Side chains at the interface between a minibinder and an MPN family protein

The starting design is a 67-residue minibinder that lays two of its three helices and its C-terminal tail against a Mov34/MPN/PAD-1 family protein from Hyphomicrobiales. All structures and binding effects described here are computed, and none has been measured.

Target sequence: MLLLLPSEIAQRFRRHLVEAGADEIGGILMGEQLSLGKFRIVDFSVDAGRRERDRFLRDMDHHAHTLRRFFERTGGDYERFNYLGEWHSHPRFSVAPSSTDLCSMQAMVDGDEGIAFAALLILKLRRRDRLQASATLFTTGQHPGTIPFLQEADCDRPT

Starting design: SVKEELREFAEAFRKDLDNNNTRVVAILIRQFRQFAEEIDDDEEKEEVDQLAKELIDRLPDKNFRLV

Modelled complex:
């Protein structure tokens, strides 16, 4: 599996991470399937912050609303444009997934809801607001695997 | 109440099924069940679990594929 990050999406991530500072933020990822196993990140949400019971319901409503607007914008082409996974930031430590991250995502894809796979993207800002990231694929009944992740610099060609 | 909020959420899921976006419905059911684990009342928790199972039983094949 390959995951691509367009420069305009990366710039949106950077703005949110700068605003959040040392606070962890996250949300859902929406993607475009370019070919089998090749996905581009085309949108994401930002959750409202710390979880309390009432905020959890608002976060669920926010995800549903975000997804519906995304599908309106992409013409209901669910085989090409759909939910891809989750993201969050590690502002104070490495972009490697924690054991909690791994267990939570694996429980999602191993559930009886039939979510066959999902990606986890973990981000941080480095010096001069450079993005650093890790990407992990979770698949039903399989161990998580690190996946290739490419940031598109201006249009295309990171060398 | 929590029950009323959950029933509103379940009604929204039924509308999404009409649009044949089964992957998103599965994701939203998952998030719904994660919320339900925060419920203290065992009877309410069981009602939420039963509602989720009913919605899952209505899901056809999923939309996104790796292969």
């Amino acid at each position: 599996m390959l995951l691509l990050l367009p420069s305009e999406i990366a710039q949106r991530f950077r703005r949110h991470l700068v605003e959040a500072g040392a606070d962890e933020i996250g949300g859902i990822l929406m993607g475009e399937q370019l070919s089998l196993g090749k996905f581009r990140i085309v949108d994401f949400s930002v959750d409202a912050g710390r979880r309390e019971r009432d905020r959890f319901l608002r976060d669920m409503d926010h995800h549903a609303h975000t997804l519906r607007r995304f599908f309106e914008r992409t013409g209901g082409d669910y085989e090409r444009f759909n939910y891809l996974g989750e993201w969050h930031s590690h502002p104070r430590f490495s972009v490697a997934p924690s054991s909690t991250d791994l267990c939570s995502m694996q429980a999602m894809v191993d559930g009886d809801e039939g979510i066959a796979f999902a990606a986890l993207l973990i981000l941080k800002l480095r010096r001069r607001d450079r993005l650093q990231a890790s990407a992990t694929l979770f698949t039903t009944g399989q161990h998580p695997g690190t996946i290739p992740f490419l940031q598109e610099a201006d249009c295309d060609r990171p060398t | 109440s929590v029950k009323e909020e959950l029933r509103e959420f379940a009604e929204a899921f039924r509308k999404d099924l009409d649009n044949n976006n089964t992957r998103v419905v599965a994701i939203l059911i998952r998030q719904f069940r994660q919320f339900a684990e925060e419920i203290d009342d065992d009877e309410e928790k069981e009602e939420v679990d039963q509602l989720a199972k009913e919605l899952i039983d209505r899901l056809p094949d999923k939309n996104f594929r790796l292969v």

The binder's second helix lies along the target helix bearing Met60, Ala64 and Leu67. On either flank, binder Asp16 forms a salt bridge with target Arg68, and binder Arg33 pairs with target Asp112 and Glu113. In the tail, Phe64 sits among the target's Phe39, Tyr83 and Phe117. Each design below alters the running best, initially this one.

It seems from the prediction that the Asn19Thr, Arg23Ser and Gln31Met variant binds less strongly than the running best. Arg23 had hydrogen-bonded to the target backbone at Tyr83 and Phe117, and Gln31 to target His63, while Asn19 leaned on target Tyr78. Serine's shorter reach and methionine's nonpolar tip could forfeit those bonds, but the variant has no reliable placement to show this.

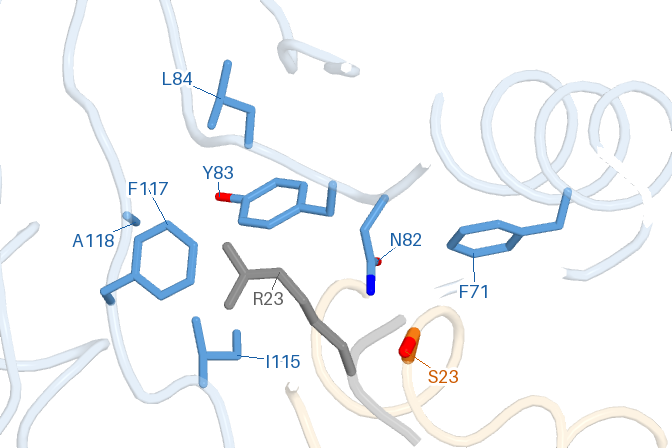
Arg23Ser near target Asn82, Tyr83 and Phe117, with the old side chain gray, the new one orange and target residues blue. Dashes in these pictures mark polar contacts in a single prediction; the text follows the consensus of the predictions, so the two can differ.

Val2Ala, Arg65Phe and Leu66Asn make predicted binding much stronger. Arg65 had offered a backbone hydrogen bond to target Gln33. Now the binder shifts, and Phe65 settles among the target's Gln33, Phe39, Glu79 to Leu84 and Phe117, largely the site Phe64 held before. Asn66 gives up leucine's hydrophobic contacts, and Ala2 only grazes the target. An aromatic ring suits this aromatic-lined pocket, although the gain belongs to the swaps as a set. This design becomes the running best.

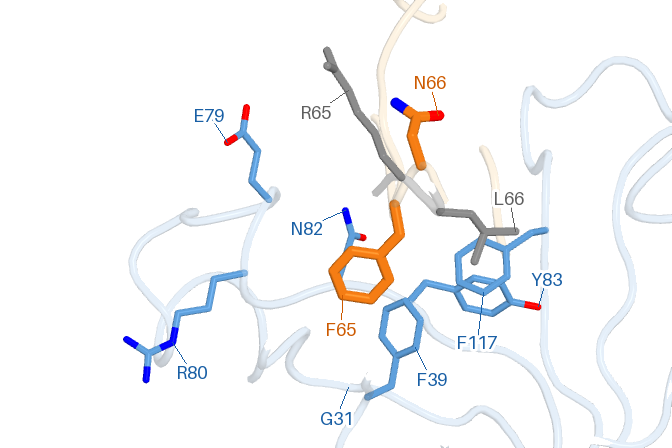
Arg65Phe and Leu66Asn, with target Phe39, Asn82, Tyr83 and Phe117.

For the binder carrying Asn21His, Leu28Asn and Phe32Ile, modelled association is strongly disfavored relative to the running best. Leu28 had covered the target's Met60, His63, Ala64 and Leu67, a mostly nonpolar patch that asparagine only skims. Ile32 makes better contact with target Met60, and His21 remains peripheral. The polar group at position 28 is a likely liability.

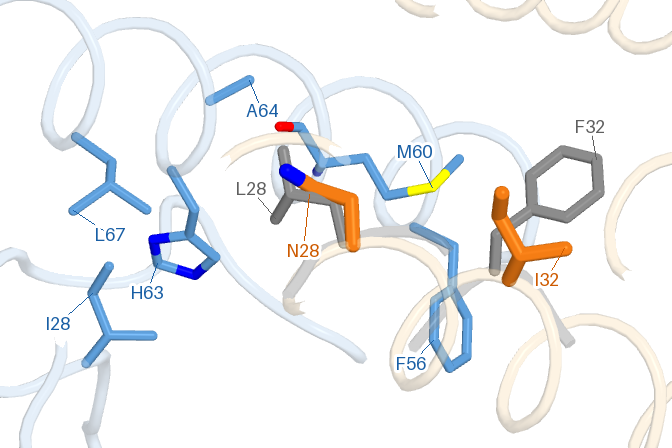
Leu28Asn and Phe32Ile beside target Met60, His63, Ala64 and Leu67.

Gln31Leu, Leu59Met and Asn66Thr yield a binder expected to grip far less firmly than the running best. Leu31 rests against target Met60, which glutamine had only brushed, while Met59 and Thr66 remain marginal. Elsewhere, binder Arg23 leaves target Phe71 and Tyr78. The local contacts do not explain so large a loss.

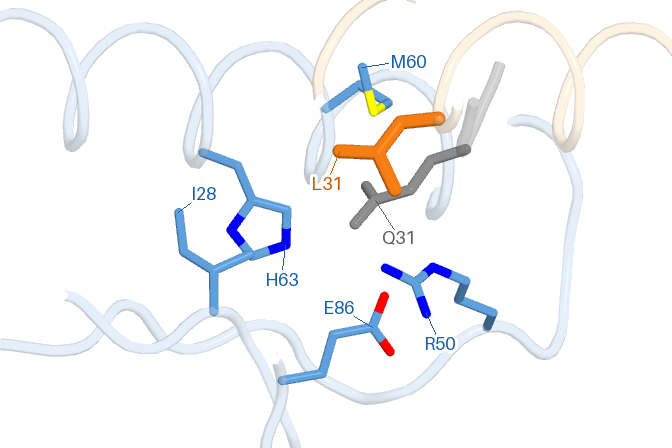
Gln31Leu near target Ile28, Met60, His63 and Glu86.

The binder bearing Asn21Gly, Ile56Glu and Phe65Met is predicted to engage much less tightly than the running best. No dependable arrangement of the complex emerges. Ile56 had lain against target Asp112, where glutamate would bring like charges together, and methionine removes the ring from the tail's pocket. Either could matter, as could glycine's flexibility in the loop.

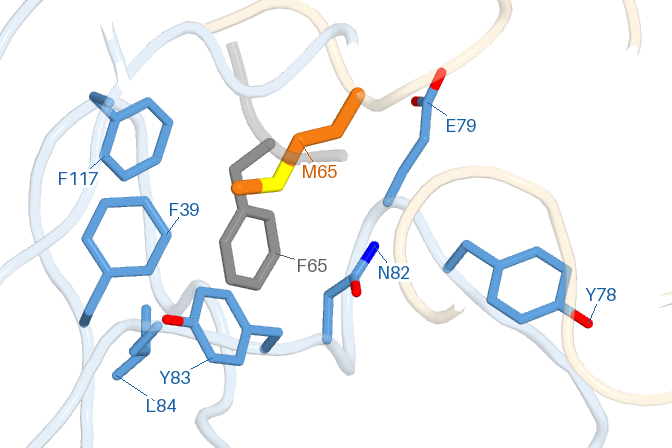
Phe65Met, with target Phe39, Tyr83 and Phe117.

The Ile27Ala, Leu59Phe and Asn63Glu variant appears in the model to bind less strongly than the running best. Ile27 had bridged target Leu67 and Tyr83, but the small alanine reaches only Tyr83. Glu63 lacks the backbone hydrogen bond that Asn63 made to target Asn82, and Phe59 finds no lasting partner. The binder also shifts and loses its salt bridge to target Arg68, so several losses may contribute.

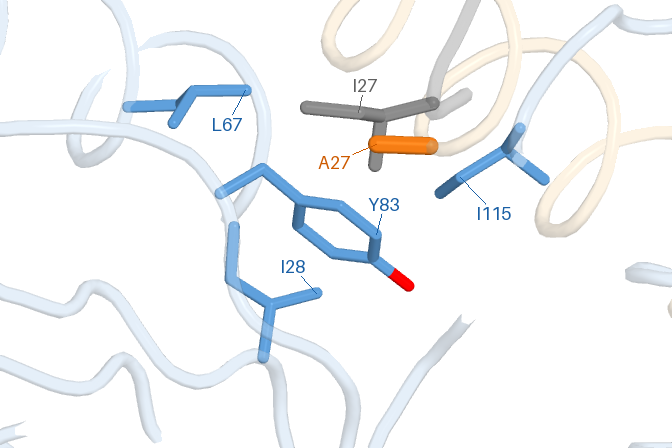
Ile27Ala beside target Leu67 and Tyr83.

Phe9Leu, Arg30His and Asn63Pro greatly strengthen computed binding. Leu9 trades target Leu57 for Phe56 while keeping Met60, and binder Leu6 and Glu8 join this patch. Arg30 had lain against target Ala107 and Met108, whereas His30 keeps Met108 and adds a hydrogen bond to target Glu113. Pro63 preserves the backbone bond to target Asn82 and may stiffen the tail. The individual contributions cannot be separated, and all three swaps enter the new running best.

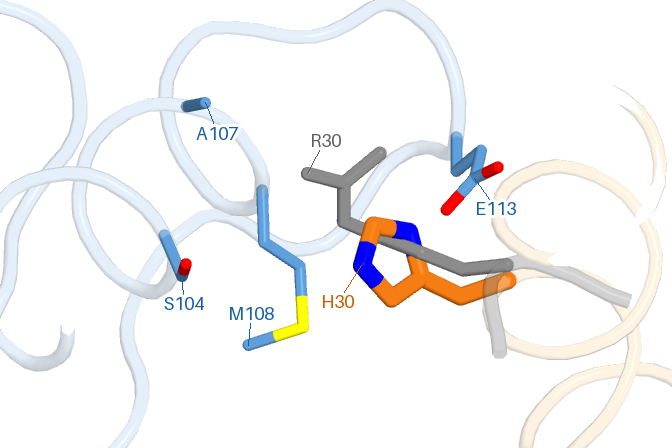
Arg30His, with target Ala107, Met108 and Glu113.

With Glu8Asp, Asn21Gln and Ile29Val, predicted association falls far below that of the running best. The shorter Asp8 loses glutamate's contact with target Leu57, and binder Leu6 and Leu9 leave target Phe56. Val29 gains contact with target Glu113, while Gln21 stays at the fringe. A loosened first helix is a plausible cause.

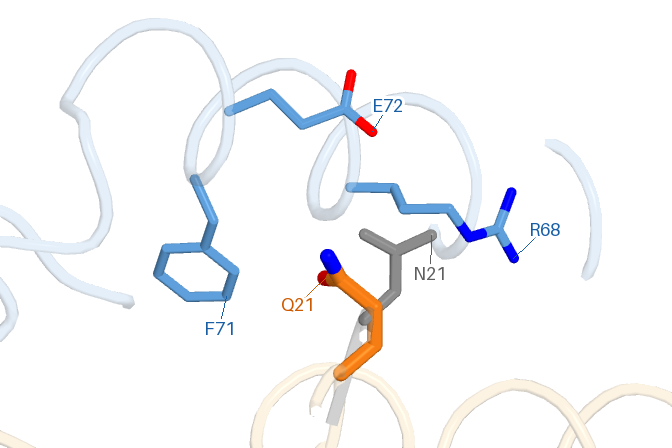
Asn21Gln near target Arg68, Phe71 and Glu72.

Leu28Ile, Ile29Gly and Pro63Phe give a binder whose modelled grip is much weaker than that of the running best. Leu28 had spanned target His63, Ala64 and Leu67, but isoleucine, which branches nearer the backbone, retains only Ala64. Phe63 loses the hydrogen bond to target Asn82, and Gly29 may destabilize the second helix. The result suggests that shape matters at position 28 as well as hydrophobicity.

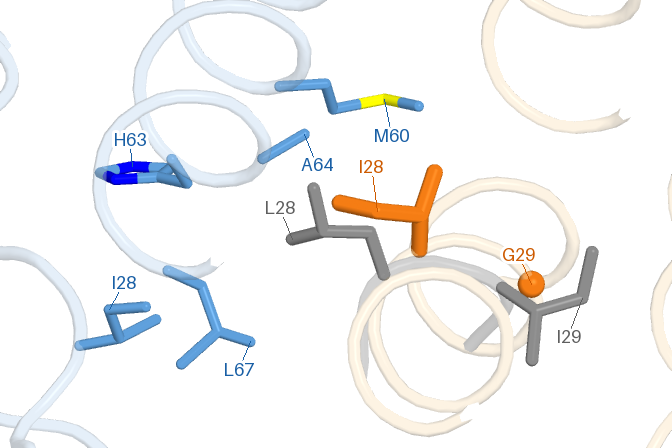
Leu28Ile and Ile29Gly, with target His63, Ala64 and Leu67.

The binder bearing Glu8Asp, Phe64Tyr and Phe65Leu is computed to engage far less tightly than the running best. The binder shifts, and Leu65 makes backbone hydrogen bonds with target Asn82 and Gly114 instead of filling the pocket. Tyr64 keeps target Ile115 but leaves Tyr83, and Asp8 again misses target Leu57. Leucine seems a poor stand-in for the ring, though it is not tested alone.

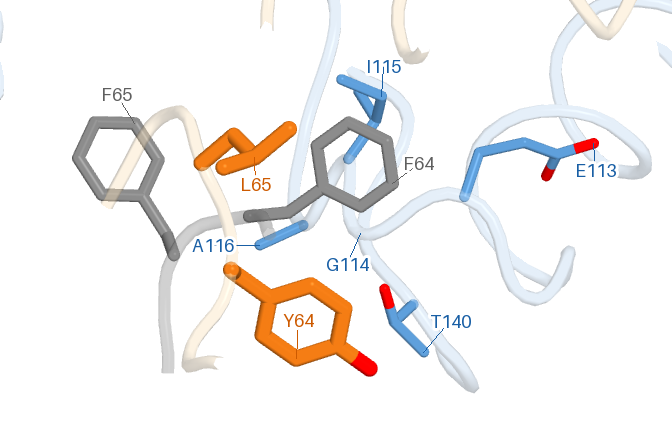
Phe64Tyr and Phe65Leu near target Gly114, Ile115 and Ala116, with the old binder laid onto the new pose.

The prediction suggests that the Glu8Asp, Phe35Ile and Phe65Ala variant binds much less strongly than the running best. Ile35 keeps phenylalanine's contact with target Phe56 and adds Leu57, but neither Asp8 nor Ala65 holds on to the target, and the binder shifts. A methyl group cannot fill the space of a phenyl ring, which probably accounts for part of the loss.

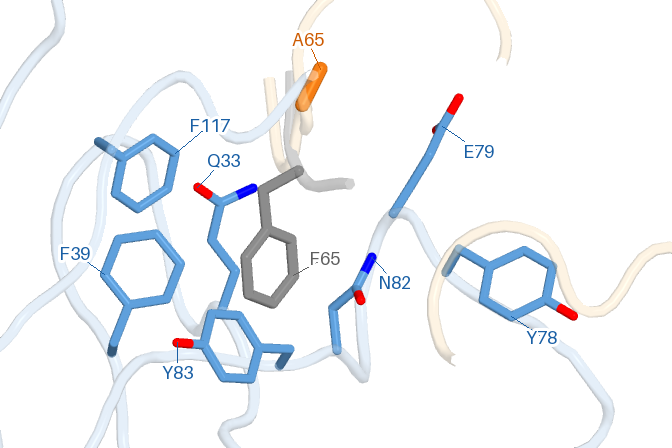
Phe65Ala, with target Gln33, Phe39, Tyr83 and Phe117.

Ile29Val, Phe35Val and Glu46Arg make expected binding far weaker. Val35 still meets target Phe56 and adds Arg53, Val29 meets target Glu113, and position 46 stays outside the interface. However, binder Leu6 and Leu9 lose target Phe56. The large Phe35 may help organize this hydrophobic cluster, an effect the swapped residues' own contacts do not reveal.

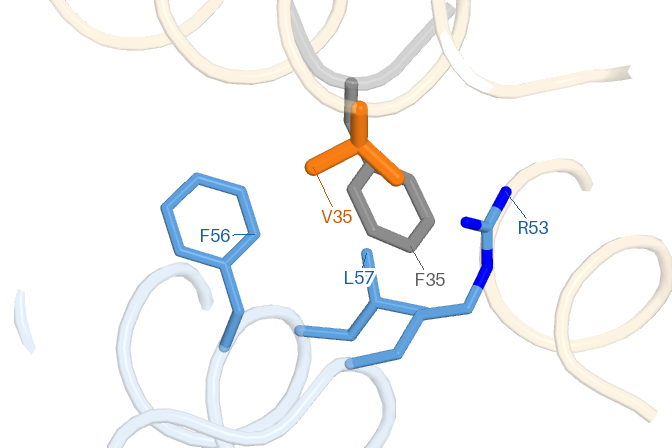
Phe35Val beside target Arg53, Phe56 and Leu57.

For the binder carrying Glu5Ile, Ile27Val and Leu28Phe, computed association is disfavored relative to the running best. Ile5 removes a negative charge near target Asp54, and Phe28 extends leucine's contacts to target Ile28 and Met60. But the smaller Val27 loses target Ile28 and Phe71, and the binder shifts, taking Leu6 and Leu9 off target Phe56. Broader contact at one position evidently need not improve the whole.

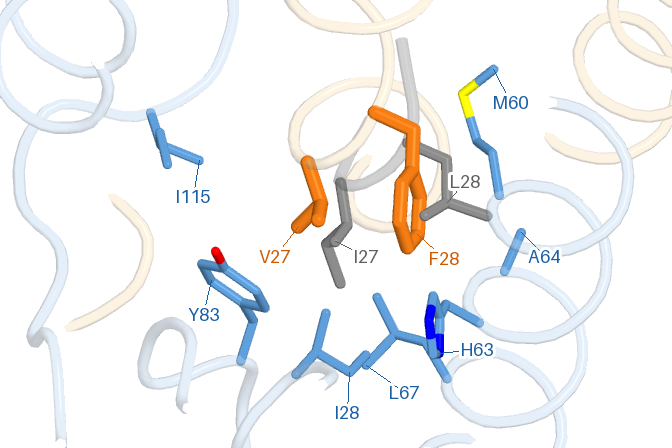
Ile27Val and Leu28Phe among target Ile28, Met60, Leu67 and Tyr83.

Glu5Gln, Val24Ile and Phe65Met yield a binder predicted to grip less firmly than the running best. Gln5 replaces the charge near target Asp54 with hydrogen bonds to the target backbone at Phe56 and Leu57, and Ile24 extends valine's reach to target Phe71. Met65, however, contacts only target Tyr83 and Ile115, and binder His30 loses its bond to target Glu113. These losses may outweigh the gains. The swaps are not kept.

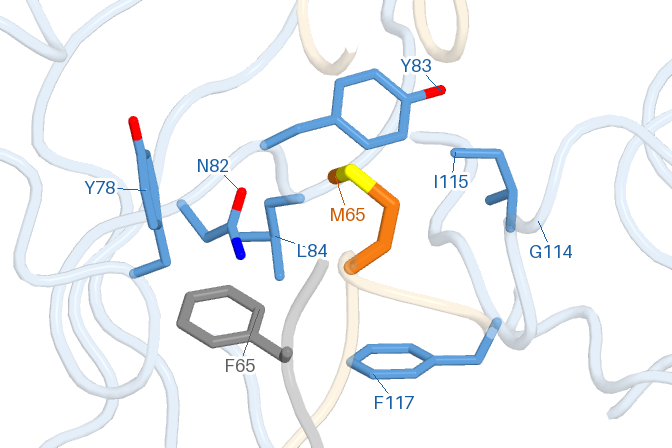
Phe65Met, with target Tyr83, Ile115 and Phe117.

In the model, the binder bearing Glu5Ser, Leu6Val and Phe64Gly engages much less tightly than the running best. The smaller Ser5 and Val6 let go of target Leu57 and Phe56, respectively. Phe64 had covered target Tyr83, Gly114 and Ile115, whereas Gly64 offers just a backbone hydrogen bond to target Gln33 in a shifted complex. Trimming side chains at both ends of the binder probably removes too much buried surface.

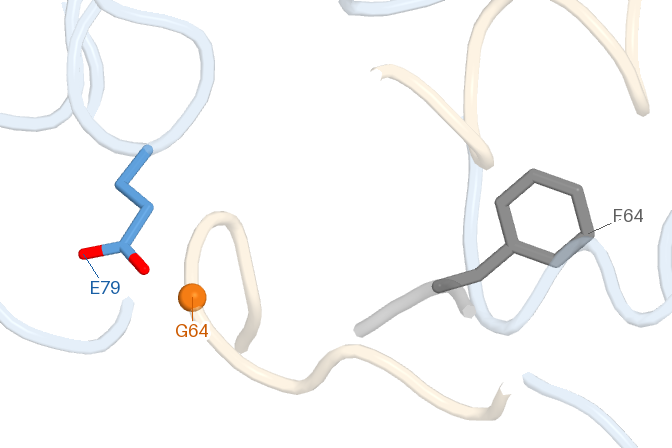
Phe64Gly near target Glu79, with the old binder laid onto the new pose.

It seems, by computation, that the Glu5Val, Asp16Asn and Phe65Met variant binds far less strongly than the running best. Val5 keeps contact with target Leu57 and adds Arg53, but neutral Asn16 reduces the salt bridge with target Arg68 to a hydrogen bond. Met65 merely brushes the edge of the pocket. Both the missing charge and the missing ring could contribute.

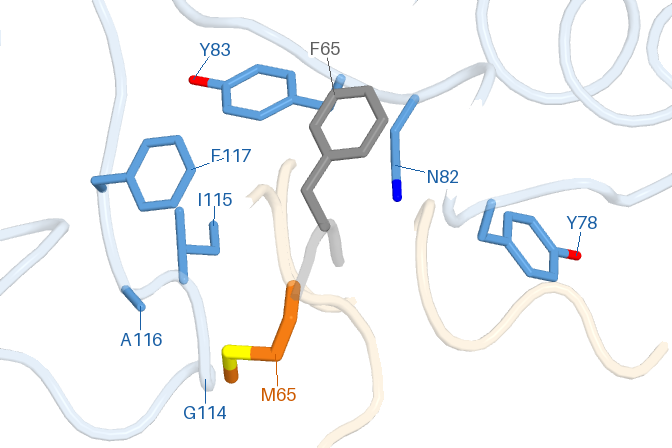
Phe65Met near target Tyr78, Asn82, Gly114 and Ala116.

The best design overall carries Val2Ala, Phe9Leu, Arg30His, Asn63Pro, Arg65Phe and Leu66Asn. It is predicted to bind far more strongly than the starting design, with a confidently modelled interface.

Final design: SAKEELRELAEAFRKDLDNNNTRVVAILIHQFRQFAEEIDDDEEKEEVDQLAKELIDRLPDKPFFNV

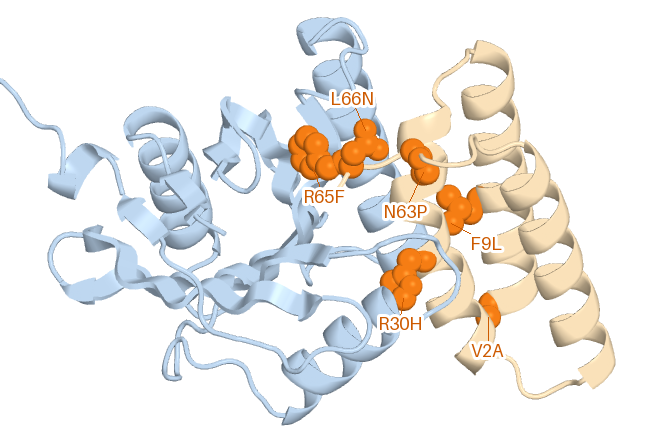
The whole final complex, with the target pale blue, the binder pale orange and the side chains that differ from the start as orange spheres.

The predictions favor a binder with an aromatic tail: Phe65 in the target pocket around Phe39, Tyr83 and Phe117, Phe64 against target Ile115, and a backbone bond from position 63 to target Asn82. Along the second helix, they favor aliphatic Val24, Ile27 and Leu28 around target Leu67, while binder Leu6, Leu9 and Phe35 cover target Phe56. At the margins, they favor an acid at position 16 for target Arg68, and His30 and Arg33 as a hydrogen-bond donor and a positive charge for target Glu113.

The predictions disfavor designs that replace the ring at position 65, shrink positions 6, 8, 27, 35 or 64, make position 28 polar, or place an acid beside target Asp112. Because every swap comes with others, these preferences are inferences from recurring patterns and modelled contacts.